# Tuning a nanobody against a BppU N-terminal domain-containing protein

The target was a BppU N-terminal domain-containing protein from Streptosporangiaceae.

Target sequence: MAGIYRLKIDQGSTVKRALRWLRNGVPVDLTGAKARMEIRTSAGGTLLHRLDTINGGLVLGGTDGTIQILIPAAASTAWGTLQGVYDLEVIFPDETVTRLIQGTVAISAEVTTGE

Starting nanobody, numbered sequentially rather than by an antibody scheme: EVQLLESGGGLVQAGDSLRLSCAASGRTISRYDMGWFRQAPGKEREFVAAILTINGDTYYADSVKGRFTISRDNAKNTVYLQMNSLKPEDTAIYYCAASSDIIIDTRPRARYFDYWGQGTQVTVSS

Folding the sequences together gives this model.
């Protein structure tokens, strides 16, 4: 069953979030796996943004069981303010798909702006 | 980086209760997995309790389950360990710990925690 994790982003900030997937204290081996994370307006709604292991928004840590979520500051600026939902799926080499986490995502405006 | 400071330890009698506090500074704890560990003289540090960001799940060592409760107050940036029905074998230095990684597990291990407090002594006399 997918864990619930609410992702809040301040616009213009670099996001680095690391997940560490353990089973009974032992890292899950992610060697050869892929991952994808879609942000949508609602379940089944319009796709707003996608992160995956191909575009570099998700980086897997092999035998360490880690998954990094990476959103550059320029990307969150370009995305603007939004409210959405997401899930994050891991696809193993045997094609097993596991929905690891899901939740809401919100990007709120910066109060202080640059020049 | 987050800094952690434990308080609330002391000398109590068997059957008593104590509440430990772990005040965090430098960063908000709302995005960290938090845990309590303990170390008795001559023994390895052992897991006591954890509160995770995923679902708000809590985990306890079997030896404390039903007696200890971990909780989090994000507004005060503080984690608590309520310890009831204390026993002499609960005597140890208790450490608060934080992980910058978001742990997805039923029982986190000490090596996955990056930040540690200096500890607070709990002594339970018979």
């Amino acid at each position: 069953m997918a864990g619930i994790y609410r992702l809040k982003i301040d616009q213009g900030s670099t996001v680095k979030r690391a997940l560490r997937w353990l089973r009974n204290g032992v890292p899950v081996d992610l060697t050869g796996a892929k991952a994808r994370m879609e942000i949508r307006t609602s379940a089944g709604g319009t796709l707003l943004h996608r992160l995956d292991t191909i575009n570099g928004g998700l980086v897997l840590g092999g035998t360490d069981g880690t998954i990094q979520i990476l959103i550059p500051a320029a990307a969150s600026t370009a995305w603007g303010t939004l409210q959405g939902v997401y899930d994050l799926e891991v696809i193993f080499p045997d094609e097993t798909v596991t929905r690891l986490i899901q939740g809401t995502v919100a990007i709120s405006a910066e109060v202080t702006t640059g020049e | 980086e987050v800094q952690l400071l434990e308080s609330g330890g002391g000398l109590v009698q068997a059957g008593d209760s104590l509440r430990l506090s772990c005040a965090a500074s430098g960063r908000t704890i709302s995005r960290y997995d938090m845990g309590w560990f303990r170390q008795a003289p001559g023994k390895e540090r052992e897991f006591v309790a954890a509160i995770l960001t995923i679902n708000g799940d809590t985990y306890y060592a079997d030896s404390v389950k039903g007696r200890f409760t971990i909780s989090r107050d994000n507004a005060k940036n503080t984690v608590y360990l309520q310890m009831n029905s204390l026993k002499p074998e609960d005597t140890a230095i208790y450490y608060c710990a934080a992980s910058s990684d978001i742990i997805i597990d039923t029982r986190p291990r000490a090596r996955y925690f990056d930040y540690w407090g200096q500890g607070t002594q709990v002594t339970v006399s018979s």

All structures and binding effects described here were computed, not measured.

## CDR2 beside the target's N-terminus

The first candidate carried T53->Y in the binder's CDR2, where threonine only grazed target I4 and Y5. With tyrosine swapped in, the nanobody ended up a weaker binder in the prediction. No reliable bound arrangement emerged, perhaps because the ring lacked room. The starting design remained the current lead.

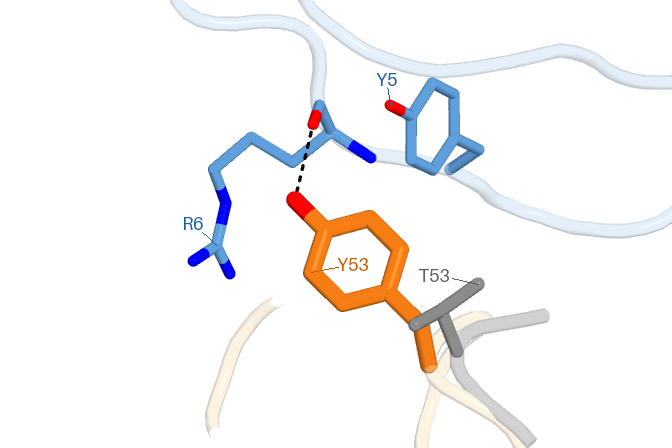
T53->Y near target Y5 and R6, with the old side chain gray, the new one orange and target residues blue. In every panel, a dashed line is a polar contact in that particular model; the text follows the consensus of the predictions, so the two can differ.

## CDR3 along the target strand

The mutation I102->E replaced an isoleucine that rested against target Y5 and L19 and made backbone hydrogen bonds with A18 and R20. For this candidate, predicted binding was lower. Its placement was uncertain, but burying a charge against nonpolar side chains would probably be costly.

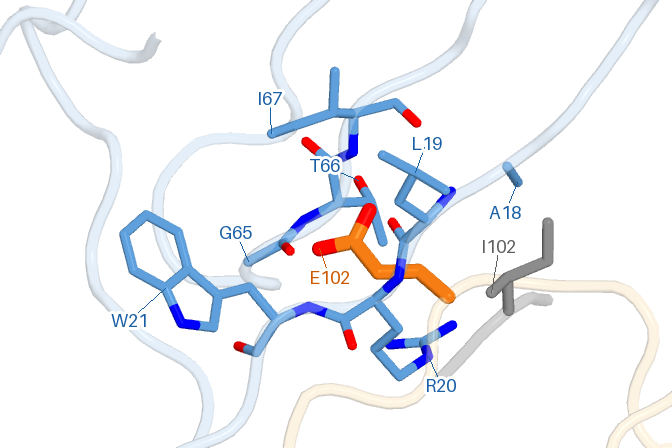
I102->E laid onto the earlier design's pose, near target A18, L19, R20 and W21.

Binder Y112 lay against target R20 and L22. With Y112->K, the prediction was that the binder may well hold the target less avidly. No dependable contacts could be assigned; plausibly, lysine gave up a useful ring surface and brought positive charge near R20.

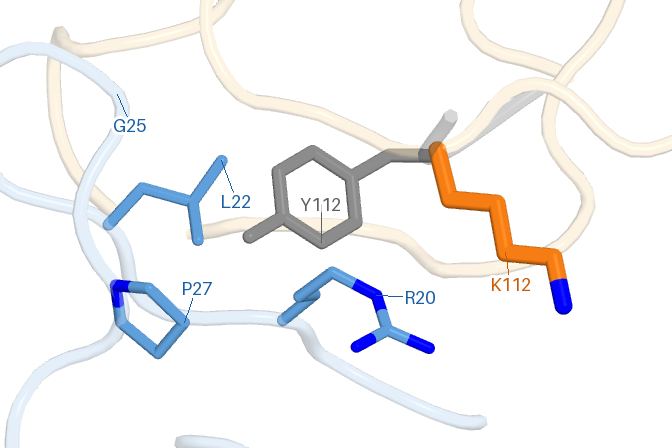
Y112->K overlaid on the earlier pose, beside target R20 and L22.

Next, Y112->R put arginine in place of that same ring against target R20 and L22. This variant's affinity was estimated to be lower than that of the current lead. The complex was again poorly defined, consistent with a positive charge being unwelcome here.

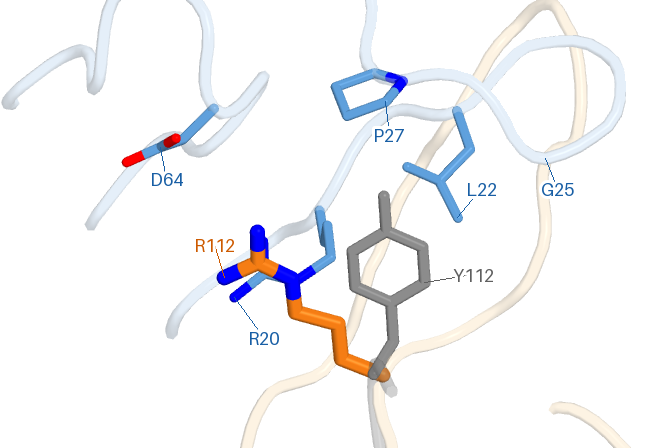
Y112->R overlaid on the earlier pose, with target R20, L22 and D64.

The mutation D101->Y removed an aspartate that touched target R20 and formed a salt bridge with it. The computed outcome for target engagement was an improvement. Tyrosine kept contact with R20 and also reached target A18, L19 and T66, suggesting that well-fitted surface contact was worth more than the charge pair. This candidate became the current lead.

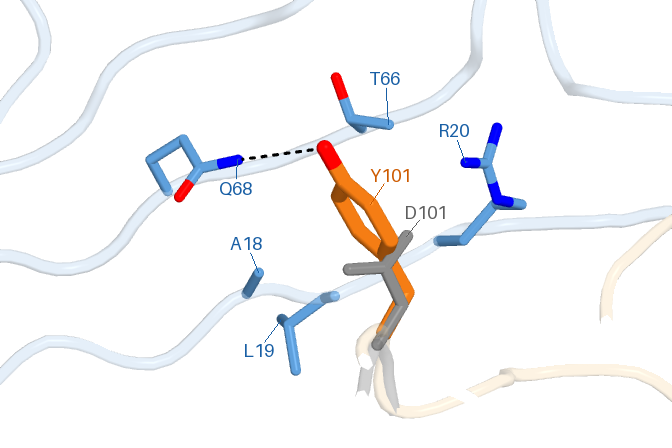
D101->Y among target A18, L19, R20, T66 and Q68.

Y101->W then enlarged the ring covering target A18, L19, R20 and T66. The swap left the nanobody a far weaker predicted binder. It could not be placed with confidence, and the likeliest inference was that the double ring was too bulky for this patch.

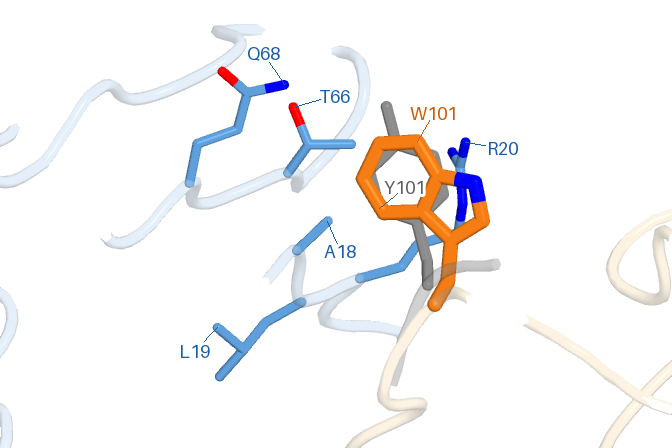
Y101->W beside target A18, L19, R20, T66 and Q68.

Y101->I offered the same patch a branched aliphatic side chain. For this mutation, modelled binding was about steady. Isoleucine retained target A18, L19 and R20 but not T66; elsewhere, binder I102 lost target Y5, and binder D105 lost its hydrogen bond to target G25. Nonpolar coverage of the strand apparently mattered more than aromaticity. The current lead kept Y101.

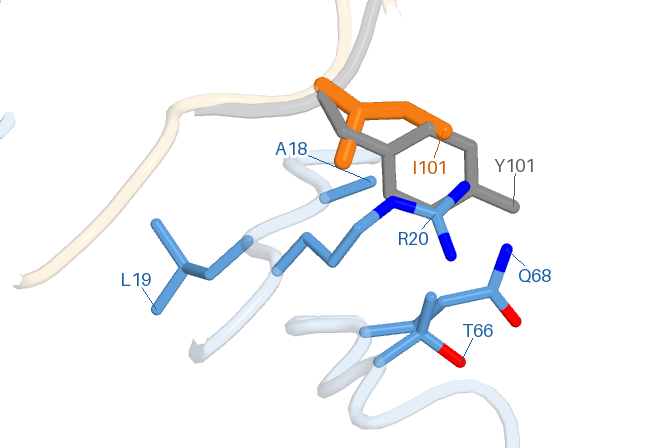
Y101->I with target A18, L19, R20 and T66.

## CDR2 and CDR3 at the target's loops

Binder N55 touched target G3 and I4, hydrogen bonding to the I4 backbone through both its own backbone and its side chain. With N55->R, the binder was expected to hold the target less avidly. Arginine kept the backbone pairing and contact with I4, but lost G3 and the side-chain hydrogen bond, which probably accounted for the decline.

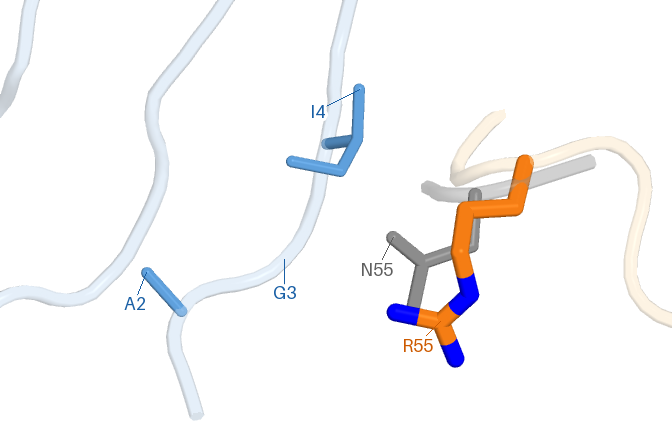
N55->R next to target A2, G3 and I4.

T53->Y was tried again, now alongside Y101, in a design where the threonine sat against target Y5. The variant's affinity was estimated to be far lower than that of the current lead. No trustworthy complex resulted, and crowding near Y5 was again a plausible cause.

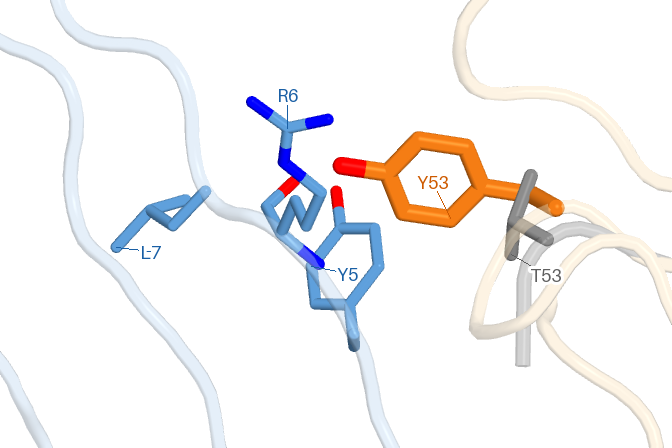
T53->Y laid onto the earlier design's pose, near target Y5, R6 and L7.

In CDR3, D105->L replaced an aspartate that contacted target L22 and hydrogen bonded to the backbone of N24 and G25. The predicted outcome for engagement was a loss. The new geometry was unclear, but a leucine side chain cannot make such bonds, so the loop may have lost a polar partner.

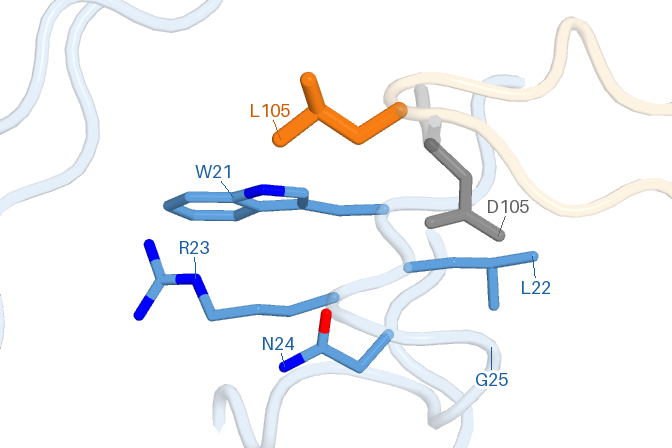
D105->L beside the target stretch from W21 to G25.

Back in CDR2, N55->F exchanged the amide at target G3 and I4 for an aromatic ring. With phenylalanine swapped in, the nanobody came out a much weaker binder in the calculation. It had no convincing placement; added bulk may have compounded the loss of side-chain hydrogen bonding.

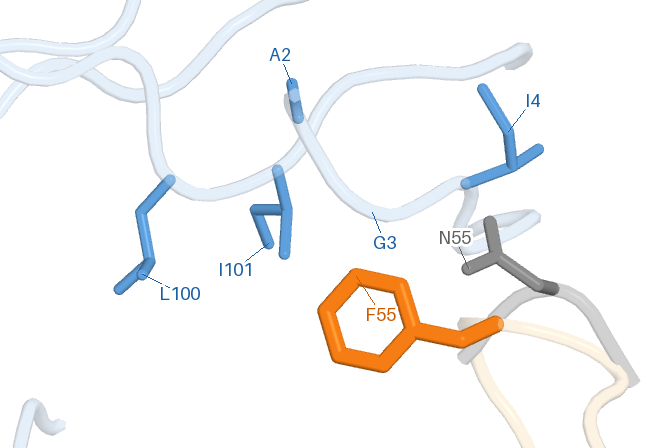
N55->F overlaid on the earlier pose, near target G3, I4, L100 and I101.

N55->G removed the side chain that bonded to target I4 altogether. For this candidate, computed binding was lower. Its contacts were uncertain, but glycine adds no bulk, so crowding alone could not explain this position. All three replacements lacked asparagine's short amide, which pointed to its hydrogen bond as the useful feature.

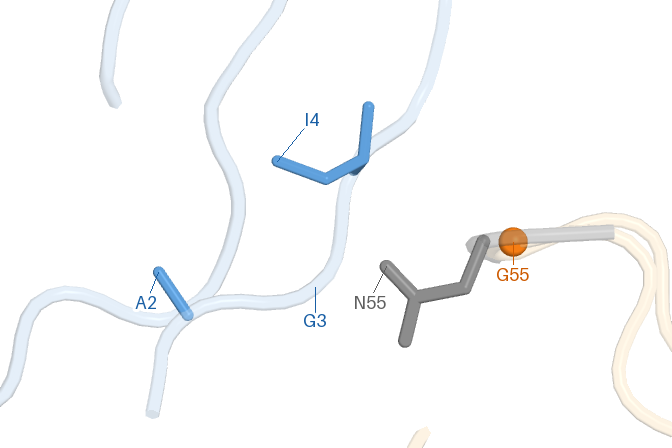
N55->G with target A2, G3 and I4.

Binder T106, in CDR3, had no consistent contact with the target. With T106->S, the modelling suggested that the binder may well bind more avidly. Serine touched target L22 and hydrogen bonded to the G25 backbone. Binder D105 gave up those same interactions and instead touched and hydrogen bonded to target W21, while binder N55 lost contact with target G3. Removing a methyl group seemingly let the loop settle differently. This candidate, carrying Y101 and S106, became the current lead.

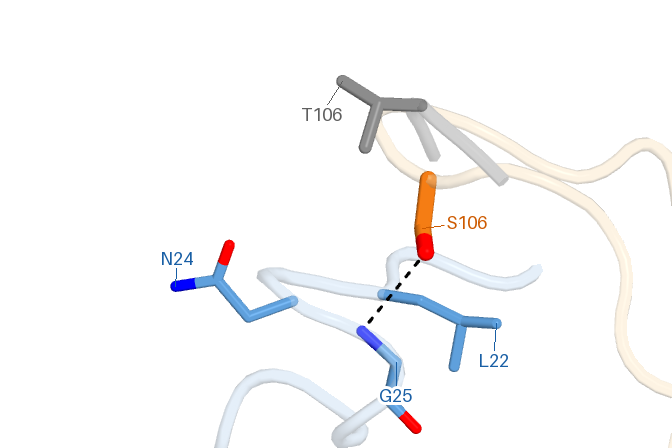
T106->S near target L22, N24 and G25.

## Side chains around the target strand

I102->L shifted the branch point of the side chain lying against target Y5 and L19. The variant's affinity was estimated to be higher than that of the current lead. Leucine kept both partners and the backbone bonds to target A18 and R20. In CDR2, I54 gained target I101, and N55 regained target G3 while losing its close packing with I4, though not its hydrogen bonds. The unchanged contacts at position 102 did not explain the gain, although a subtly better fit was possible. L102 joined the current lead.

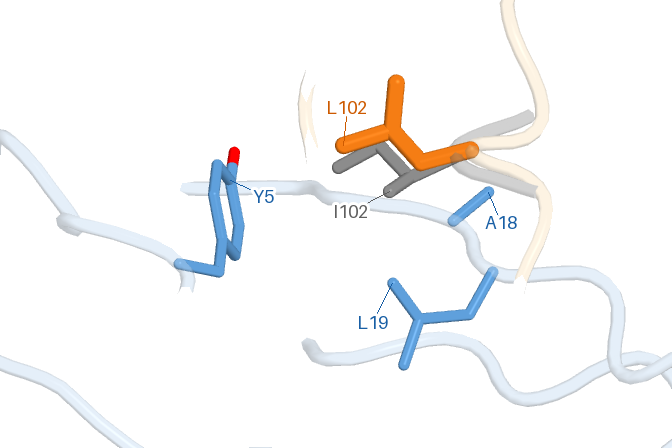
I102->L against target Y5, A18 and L19.

In CDR1, R31->F replaced an arginine whose positive charge lay close to that of target R17. The predicted outcome for engagement was essentially no change. Phenylalanine leaned on R17, but the repulsion it relieved was perhaps already softened by solvent. The current lead kept R31.

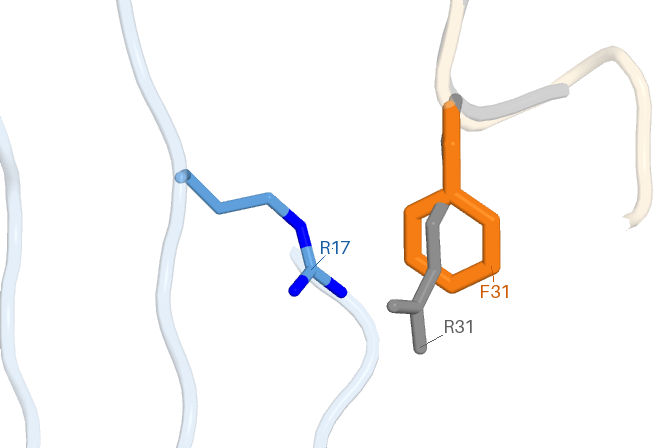
R31->F beside target R17.

Y112->H put a smaller ring where tyrosine met target R20 and L22. After this swap, the nanobody was predicted to bind much like the current lead. Histidine preserved both contacts, suggesting that a largely neutral ring sufficed where lysine and arginine had not. Y112 was retained.

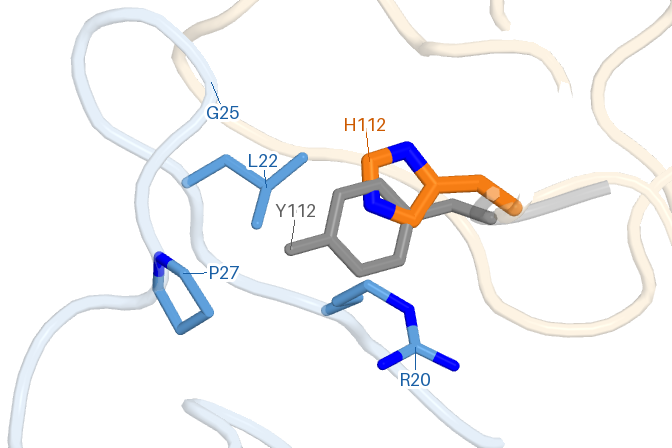
Y112->H with target R20, L22, G25 and P27.

## The whole interface

The best design combined D101->Y, T106->S and I102->L. It was predicted to bind far better than the starting nanobody, with moderate confidence in the modelled interface.

Final sequence: EVQLLESGGGLVQAGDSLRLSCAASGRTISRYDMGWFRQAPGKEREFVAAILTINGDTYYADSVKGRFTISRDNAKNTVYLQMNSLKPEDTAIYYCAASSYLIIDSRPRARYFDYWGQGTQVTVSS

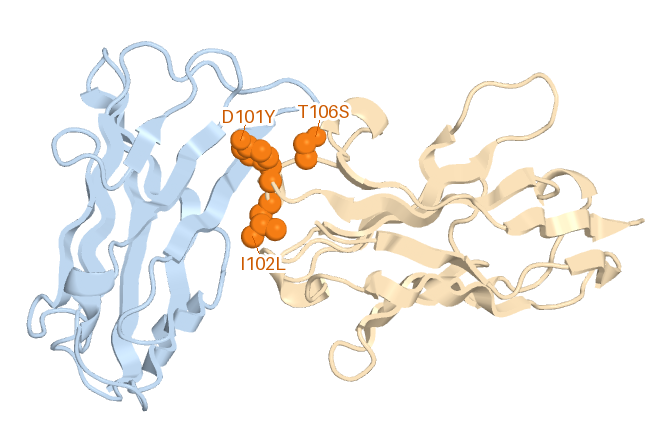
The final complex, with the target pale blue, the binder pale orange and side chains that differ from the start as orange spheres.

The predictions favored a CDR3 that paired its backbone with the target strand at A18, R20 and L22, through binder positions 102 and 104. Both carried aliphatic side chains: leucine did best at 102, while I104, never varied, rested against target L19, W21 and L100. Around that core, they favored tyrosine or isoleucine at binder 101 and tyrosine or histidine at 112. Short polar side chains suited the edges, with binder D105 bonding to target W21, S106 to the target G25 backbone and N55 to the target I4 backbone.

The choices to avoid in the binder, on these predictions, were tyrosine at 53, tryptophan at 101, negative charge at 102, positive charge at 112, and giving up the hydrogen-bonding side chains of N55 or D105. Close fit appeared to count for more than making a salt bridge with target R20 or relieving the like charges at target R17.